The target was a type II toxin-antitoxin system toxin of the RelE/ParE family, from the DPANN group of archaea. The site bound by the modelled antibody Fv comprised a strand near the toxin's N terminus and neighbouring helices, with hydrophobic residues flanked by charged ones.

Target sequence: MGVYKLIFDEVMIKQLKKIGKKTDLKNIVSKMLDKIEALGPDAGDLLDSRLKIYEMKMMHPPLRLYYKIVESKKEAYVFEYEMKTSEGKQQRTIDYIRDKMKSSES

Starting Fv sequence: VH: QVQLVQSGAEVKKPGSSVKVSCKASGGSISMGNVNWVRQAPGQGLEWMGGIFTLLDKTNYAQKFQGRVTITADKSTSTAYMELSSLRSEDTAVYYCARVPGVRWRPVAGMDVWGQGTTVTVSS VL: QSVLTQPPSASGTPGQRVTISCSGSSSNIGRNWVNWYQQLPGTAPKLLIYDNNERPSGVPDRFSGSKSGTSASLAISGLQSEDEADYYCAAREGSGPQLVFGGGIKLTVL

Folding the sequences together gives this model.
């Protein structure tokens, strides 16, 4: 019901610092973050039901943004965004995020 | 422990501008949100706006849109609020305050406040 | 004309439990987290409660917050003379960046 608190992974923090003068990209990412804050799991598509990992996408440019929901705390953990250049590159990104989450479960 | 130290009191004439500074010591503002809140004599708290310093993204209260400018200088860990076209009703104490951690929004949960800067607007 | 409504004053005696109210709407308190600030005379506000019911380090557990529907409450148990202050509720308006405060309530300890 209420809004979600956004928490940024270190990769995402670096990406936000580098966004700089790219006004179009800044606007796109800002709108995605607004949606996640307002809608949480409903802002994107479910990628991993066990780890609660979600994807937001835009087709032009082909931007993908990945986040996780912790519903008990109303938190959205934002991992990173990328331009999808191939299915293989995207899958490597998703696998890396899954590995990061499995490590933190220990 | 982070402290926010603000610039000193100002006396201004109607129609002029004021620029208040807010310097973080014992930490940095580069990772968070800095907000500006004012309080007229005998009145309550009023949010003016804030800045998400990672993107230099500003948000302003509708009442102040067009008169207020909020900026940050990450190299000096200092935020600024400039209010233009001053009127007597802008006489108030102006506070800066931060939201802890890296947060998307310049919203409630401000855990560190500056000491306040008194701005007096009189003819 | 604050967006969030608080009574202008409240009072209690030492040791008493008092409840300070804050009324909003579905667009602010109804969908957003509520924070509370204490302001002692002549000082900057201090964060007392965040995220409806969480206490920052250093705030005694006799302070508690709650939210129901479009209203929020701050409860102070074991009232002490140093609790005499102004208390403000705050919340976001809508889903954007706007922050609204209550008008403040002066608590007097008799």
């Amino acid at each position: 019901m209420g809004v979600y608190k956004l928490i940024f992974d270190e990769v995402m923090i670096k990406q936000l610092k580098k966004i700089g003068k790219k006004t179009d990209l800044k606007n796109i990412v800002s709108k995605m973050l607004d949606k996640i804050e307002a809608l949480g799991p409903d802002a994107g598509d479910l990628l991993d039901s066990r780890l609660k990992i979600y994807e937001m996408k835009m087709m032009h440019p082909p931007l993908r943004l990945y986040y996780k929901i912790v519903e008990s705390k109303k938190e959205a953990y934002v991992f990173e965004y990328e331009m999808k250049t191939s299915e293989g590159k995207q899958q490597r990104t998703i696998d890396y995020i899954r590995d990061k989450m499995k490590s933190s479960e220990s | 422990q982070v402290q926010l130290v603000q610039s000193g009191a100002e006396v201004k004439k109607p129609g002029s501008s004021v620029k208040v500074s807010c310097k973080a010591s014992g930490g940095s503002i580069s990772m968070g949100n800095v907000n500006w809140v004012r309080q007229a004599p005998g009145q309550g708290l009023e949010w003016m706006g804030g800045i998400f310093t990672l993107l230099d993204k500003t948000n302003y209260a509708q009442k102040f849109q067009g008169r207020v400018t909020i900026t940050a200088d990450k190299s000096t860990s200092t935020a600024y609020m400039e209010l233009s076209s001053l009127r007597s009703e802008d006489t108030a104490v102006y506070y800066c305050a931060r939201v802890p951690g890296v947060r998307w929004r310049p919203v409630a949960g401000m855990d560190v406040w500056g000491q306040g800067t008194t701005v007096t607007v009189s003819s | 004309q604050s967006v969030l409504t608080q009574p202008p004053s409240a009072s209690g005696t030492p040791g008493q439990r008092v409840t300070i109210s804050c009324s909003g709407s579905s667009s602010n308190i109804g969908r957003n987290w509520v924070n509370w600030y204490q302001q002692l005379p002549g000082t900057a506000p201090k964060l007392l409660i965040y995220d409806n019911n969480e206490r920052p380090s250093g705030v005694p557990d006799r302070f508690s917050g709650s939210k129901s529907g479009t209203s929020a409450s701050l409860a102070i148990s074991g009232l002490q003379s140093e609790d005499e202050a102004d208390y403000y509720c705050a919340a976001r308006e809508g889903s954007g960046p706007q922050l609204v405060f209550g008008g403040g309530i002066k608590l007097t300890v008799l």

All structures and effects described here were computed, not measured, with each effect judged from a predicted interface. HC and LC mark the antibody's heavy and light chains, and numbering is sequential along each chain. Every variant was made from, and compared with, the parent sequence, meaning the best design up to that point.

## HC p.Arg103Tyr

HC Arg103, in CDR-H3, only grazed target Leu6 and Phe8 before it was changed to tyrosine. The predicted verdict was stabilizing for binding, and this variant became the parent sequence.

The tyrosine packed against target Lys5 and Ile7. Backbone hydrogen bonds formed from HC Val102 to target Phe8, replacing their packing contact, and from HC Trp104 to target Leu6. A ring probably suited this strand better than a flexible positive side chain near a lysine.

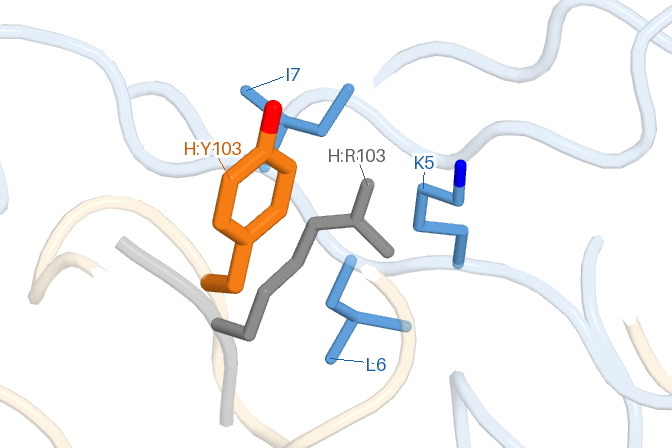
HC p.Arg103Tyr, with the old side chain in gray, the new one in orange, and target Lys5, Leu6 and Ile7 in blue. Only one of the repeated predictions is pictured each time, with dashes for its possible hydrogen bonds; only those that persist from model to model count as bonds in the text.

## HC p.Leu55Glu

Glutamate replaced HC Leu55 of CDR-H2, which rested against target Leu16, Ile19 and Lys26. What this did, basically, was sharply reduce predicted binding, and the parent sequence was kept.

The complex could not be modelled with confidence, so no new contacts could be assigned. The likely cost was placing a charge against a largely hydrophobic patch.

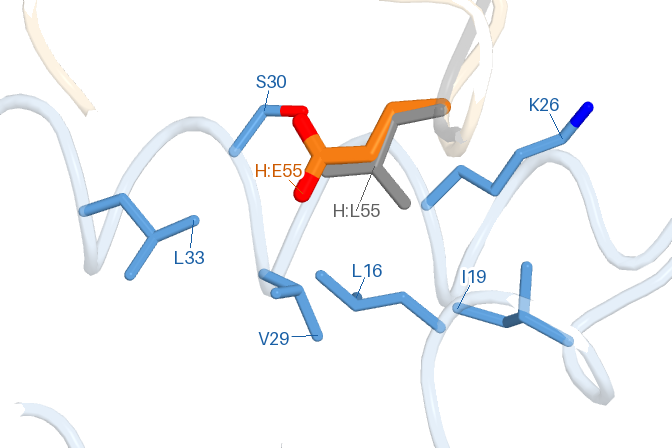
HC p.Leu55Glu laid onto the parent sequence's pose, near target Leu16, Ile19, Lys26 and Leu33.

## HC p.Arg105Tyr

HC Arg105 in CDR-H3, which formed salt bridges with target Asp34 and Glu37, became tyrosine. The computed binding outlook was likely neutral, and the mutation was not retained.

Tyrosine packed against and hydrogen-bonded to target Asp34, perhaps offsetting the lost salt bridges. HC Trp104 also lost its backbone bond to target Leu6, and LC Arg92 its packing against target Glu37.

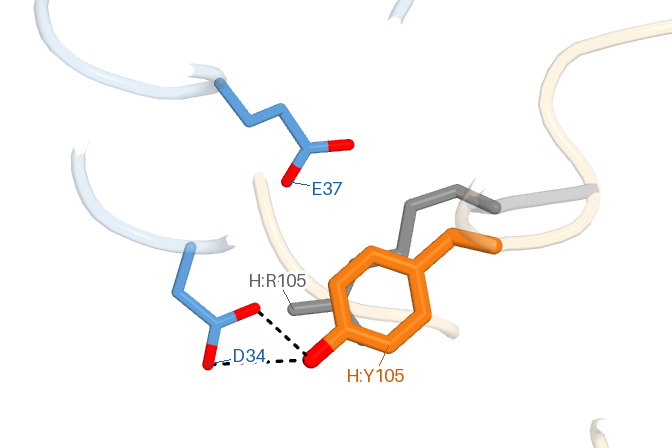
HC p.Arg105Tyr beside target Asp34 and Glu37.

## HC p.Tyr103Phe

This mutation removed the hydroxyl from HC Tyr103, which lay against target Lys5 and Ile7. The variant was predicted to behave much like the parent sequence, so tyrosine stayed.

Phenylalanine kept both contacts, suggesting that the ring mattered more than the hydroxyl.

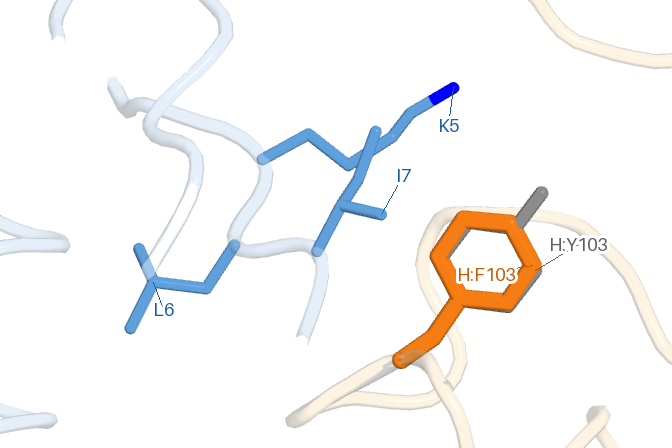
HC p.Tyr103Phe with target Lys5, Leu6 and Ile7.

## LC p.Asn32Phe

In CDR-L1, phenylalanine replaced LC Asn32, which just brushed target Val3. The change was computed to stabilize binding and joined the parent sequence.

The ring packed against target Val3, whose nonpolar side chain probably suited it better than it had the small polar amide. The gain came despite lost packing between HC Val102 and target Ile13, and between LC Arg92 and target Glu37.

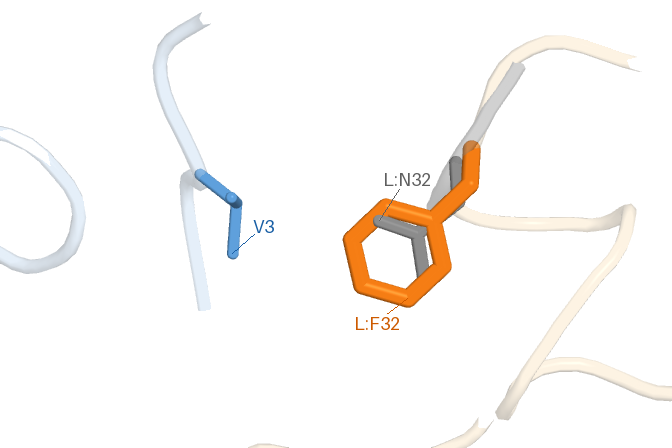
LC p.Asn32Phe next to target Val3.

## HC p.Ala108Tyr

HC Ala108 in CDR-H3 had no consistent contact with the target and was mutated to tyrosine. In essence, this boosted predicted binding, and the mutation was carried forward.

Tyrosine reached target Lys5, while HC Val107 gave up its contact with that residue. Lysine has a long hydrocarbon stem, which a broad ring may have covered more effectively.

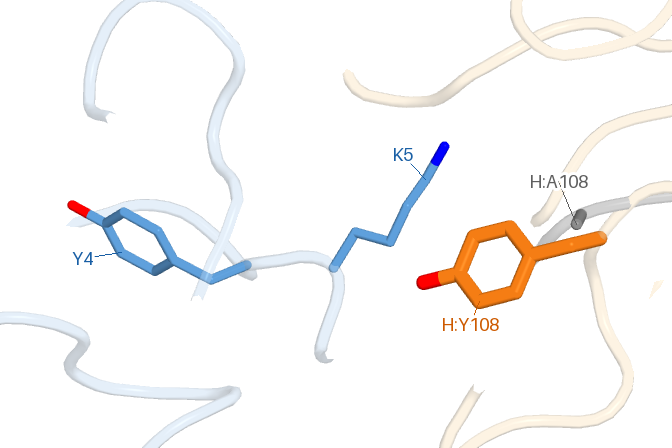
HC p.Ala108Tyr with target Tyr4 and Lys5.

## HC p.Trp104Ile

Isoleucine replaced HC Trp104, a CDR-H3 residue that sat against target Leu6, Phe8, Ser30 and Leu33 and hydrogen-bonded to Asp34. The predicted outlook for binding was strongly negative, and tryptophan was kept.

Isoleucine made only glancing contact with target Ile7 and Tyr77. HC Leu55 traded target Ile19 for Ser30, HC Val102 lost its backbone bond to target Phe8, and HC Tyr103 came off target Lys5. The smaller side chain apparently could not bridge strand and helix as the indole had, and the surrounding interface shifted.

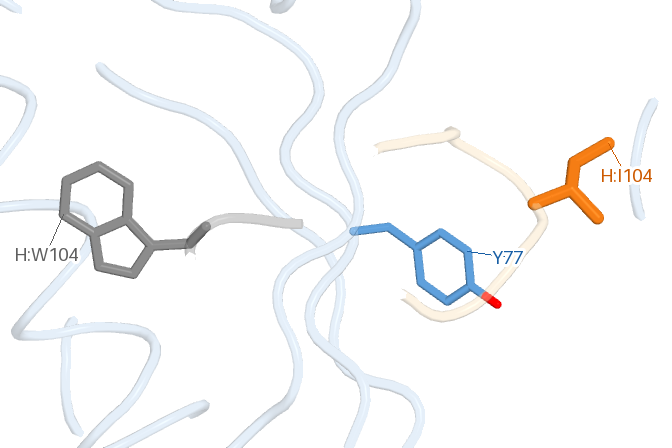
HC p.Trp104Ile near target Tyr77, with the old binder laid onto the new pose.

## LC p.Arg31Ile

LC Arg31 of CDR-L1, in faint contact with target Met1 and Val3, became isoleucine. The modelled variant behaved as a binder roughly equivalent to the parent sequence and was set aside.

Isoleucine found no lasting contact, and the arginine had probably contributed little.

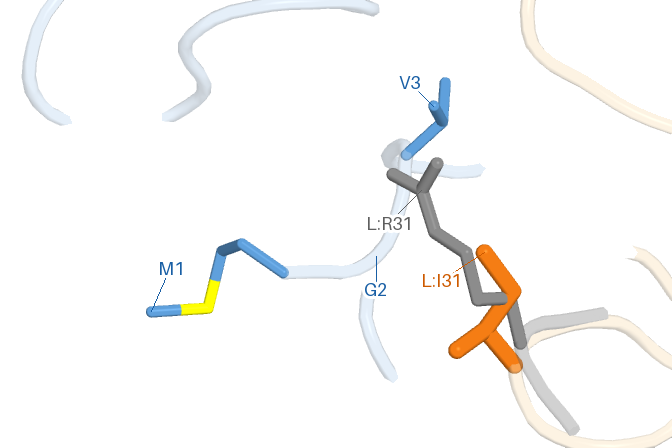
LC p.Arg31Ile with target Met1, Gly2 and Val3.

## HC p.Leu54Trp

Tryptophan replaced HC Leu54, which leaned on target Leu16 and Lys17 from CDR-H2. The computed verdict was neutral for binding, and leucine remained.

The larger ring kept those contacts and added target Ile13, while LC Trp33 lost its packing against target Lys74. Gain and loss may have cancelled, or leucine may already have covered this patch adequately.

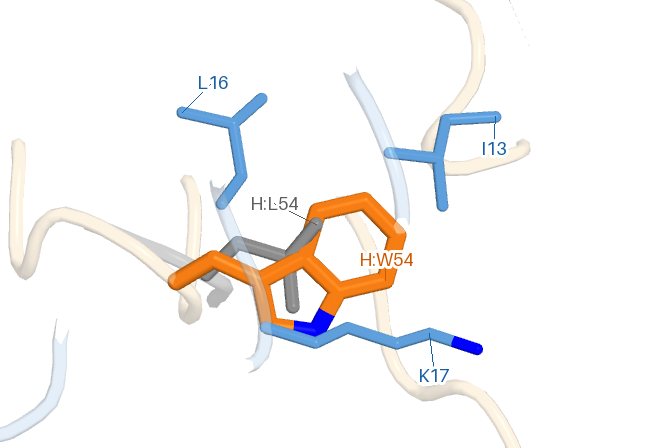
HC p.Leu54Trp beside target Ile13, Leu16 and Lys17.

## HC p.Val102Ile

HC Val102 in CDR-H3, whose backbone hydrogen-bonded to that of target Phe8, became isoleucine. What this did was leave predicted binding about as it was, so the parent sequence stood.

The backbone bond persisted and isoleucine reached target Ile13, but HC Leu55 lost contact with target Ile19. The extra methyl group seemed to offer little net benefit.

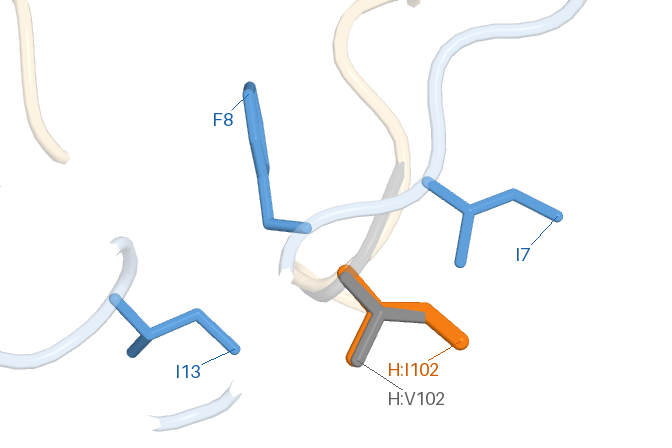
HC p.Val102Ile with target Ile7, Phe8 and Ile13.

## LC p.Trp33Tyr

LC Trp33 in CDR-L1 lay against target Lys5 and Lys74 and was changed to tyrosine. The modelled binding outlook was likely neutral, and the change was not adopted.

Tyrosine still packed against target Lys5, and it hydrogen-bonded to target Glu75 and the backbone of Lys73. HC Leu55 again lost target Ile19. The new polar bonds, which must compete with water, may only have compensated for lost packing.

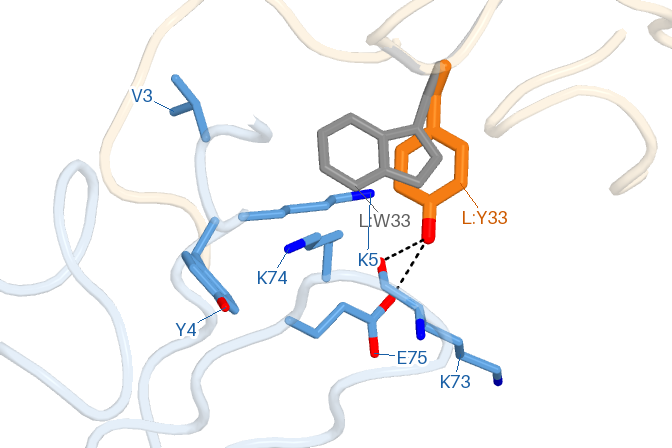
LC p.Trp33Tyr among target Lys5, Lys73, Lys74 and Glu75.

## HC p.Val102Trp

Here tryptophan replaced HC Val102, the backbone partner of target Phe8. In the prediction, the variant bound about as well as the parent sequence, which was retained.

The backbone bond survived without new side-chain packing, and HC Trp104 regained its backbone bond to target Leu6. With valine, isoleucine and tryptophan all comparable, this position probably worked mainly through its backbone.

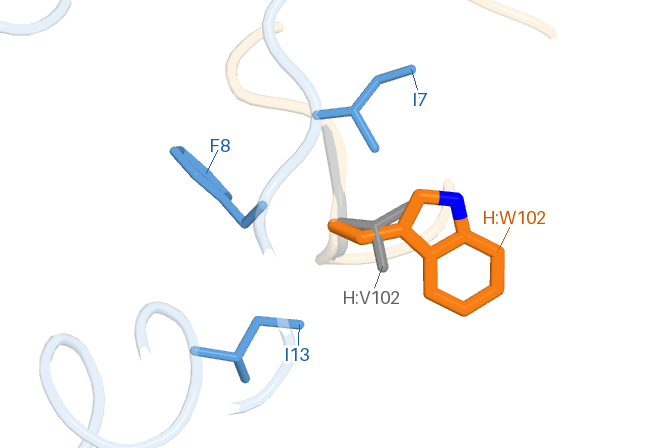
HC p.Val102Trp near target Ile7, Phe8 and Ile13.

## LC p.Trp33Asn

Asparagine replaced LC Trp33, whose ring touched target Lys5 and Lys74. The verdict on predicted binding was neutral, and tryptophan stayed.

Asparagine made no persistent contact, and HC Leu55 lost target Ile19. The contacts did not explain why these losses were tolerated, though the tyrosine and asparagine results together suggested that this tryptophan was dispensable.

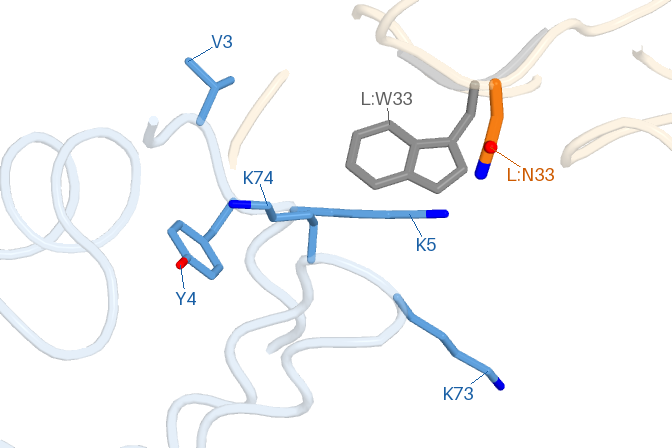
LC p.Trp33Asn with target Lys5, Lys73 and Lys74.

## HC p.Tyr103Glu

HC Tyr103, packed against target Lys5 and Ile7, was mutated to glutamate. The effect, basically, was to reduce predicted binding, so the mutation was dropped.

Glutamate only skimmed target Lys5, Leu6 and Phe8, forming no salt bridge. HC Trp104 regained its backbone bond to target Leu6, but LC Asp51 came close to the like-charged target Glu75. Since arginine and glutamate both fared worse than tyrosine, while phenylalanine matched it, ring packing probably mattered more here than charge.

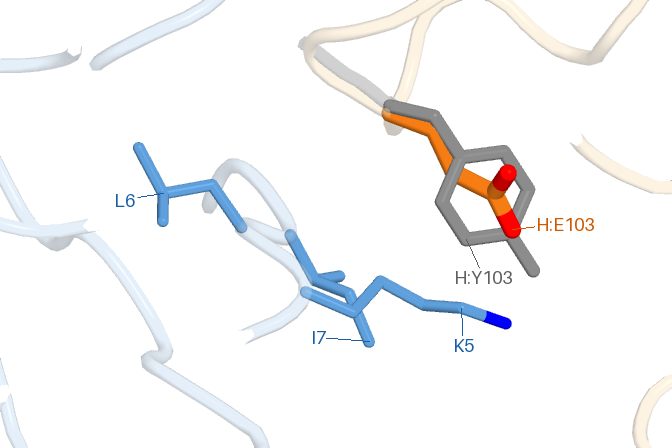
HC p.Tyr103Glu beside target Lys5, Leu6 and Ile7.

## LC p.Glu54Lys

This mutation reversed the charge of LC Glu54, a CDR-L2 residue without regular target contact. The predicted outlook was neutral for binding, and the parent sequence was unchanged.

Lysine also made no steady contact, so the position was probably too distant for its charge to matter.

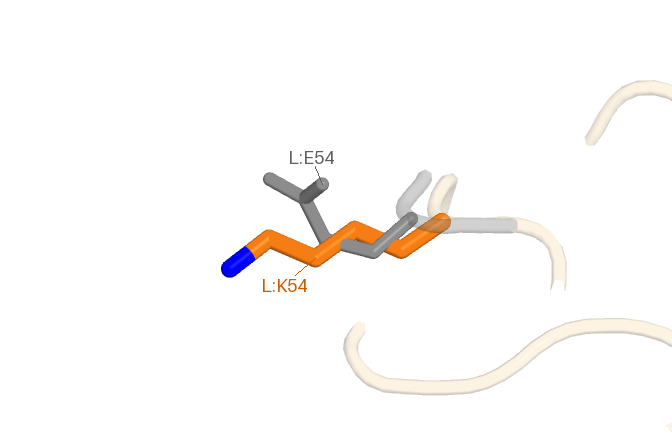
LC p.Glu54Lys, with no target residue near enough to be drawn.

## The resulting design and the target's preferences

The best design combined HC p.Arg103Tyr, LC p.Asn32Phe and HC p.Ala108Tyr. It was predicted to bind far better than the starting Fv, and its interface was modelled with confidence.

Final Fv sequence: VH: QVQLVQSGAEVKKPGSSVKVSCKASGGSISMGNVNWVRQAPGQGLEWMGGIFTLLDKTNYAQKFQGRVTITADKSTSTAYMELSSLRSEDTAVYYCARVPGVYWRPVYGMDVWGQGTTVTVSS VL: QSVLTQPPSASGTPGQRVTISCSGSSSNIGRFWVNWYQQLPGTAPKLLIYDNNERPSGVPDRFSGSKSGTSASLAISGLQSEDEADYYCAAREGSGPQLVFGGGIKLTVL

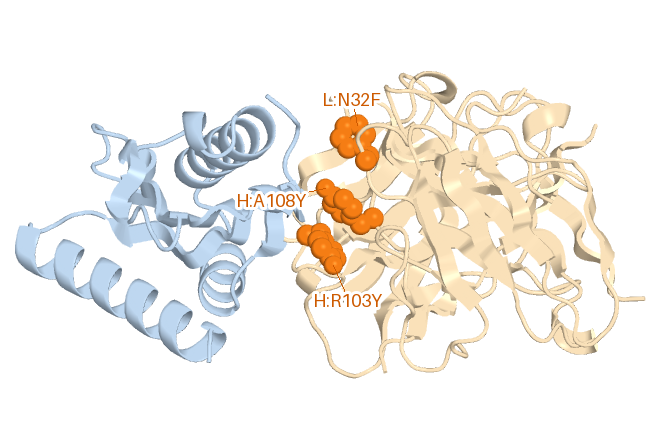
The whole final complex, with the target in pale blue, the binder in pale orange and side chains that differ from the start as orange spheres.

The predictions favored an interface built on two hydrophobic anchors: tryptophan at HC 104, spanning target Leu6, Phe8 and Leu33 while bonding to Asp34, and leucine at HC 55, against target Leu16, Ile19 and Lys26. Along the target's N-terminal stretch they favored aromatic rings, with tyrosine or phenylalanine at HC 103 over Lys5 and Ile7, tyrosine at HC 108 on Lys5, and phenylalanine at LC 32 on Val3.

Complementary charges accompanied this packing. HC Asp56 paired with target Lys26, LC Asp51 with target Lys5, and HC Lys57, HC Arg105 and LC Arg92 with the target's acidic Asp34 and Glu37 patch. Of these, only HC Arg105 was varied, and tyrosine served about as well. HC 54, HC 102, LC 31, LC 33 and LC 54 also tolerated the substitutions tried, without clear gain. The predictions argued against replacing the HC 104 indole with a smaller aliphatic group, placing an acid at HC 55, or putting a charged side chain at HC 103.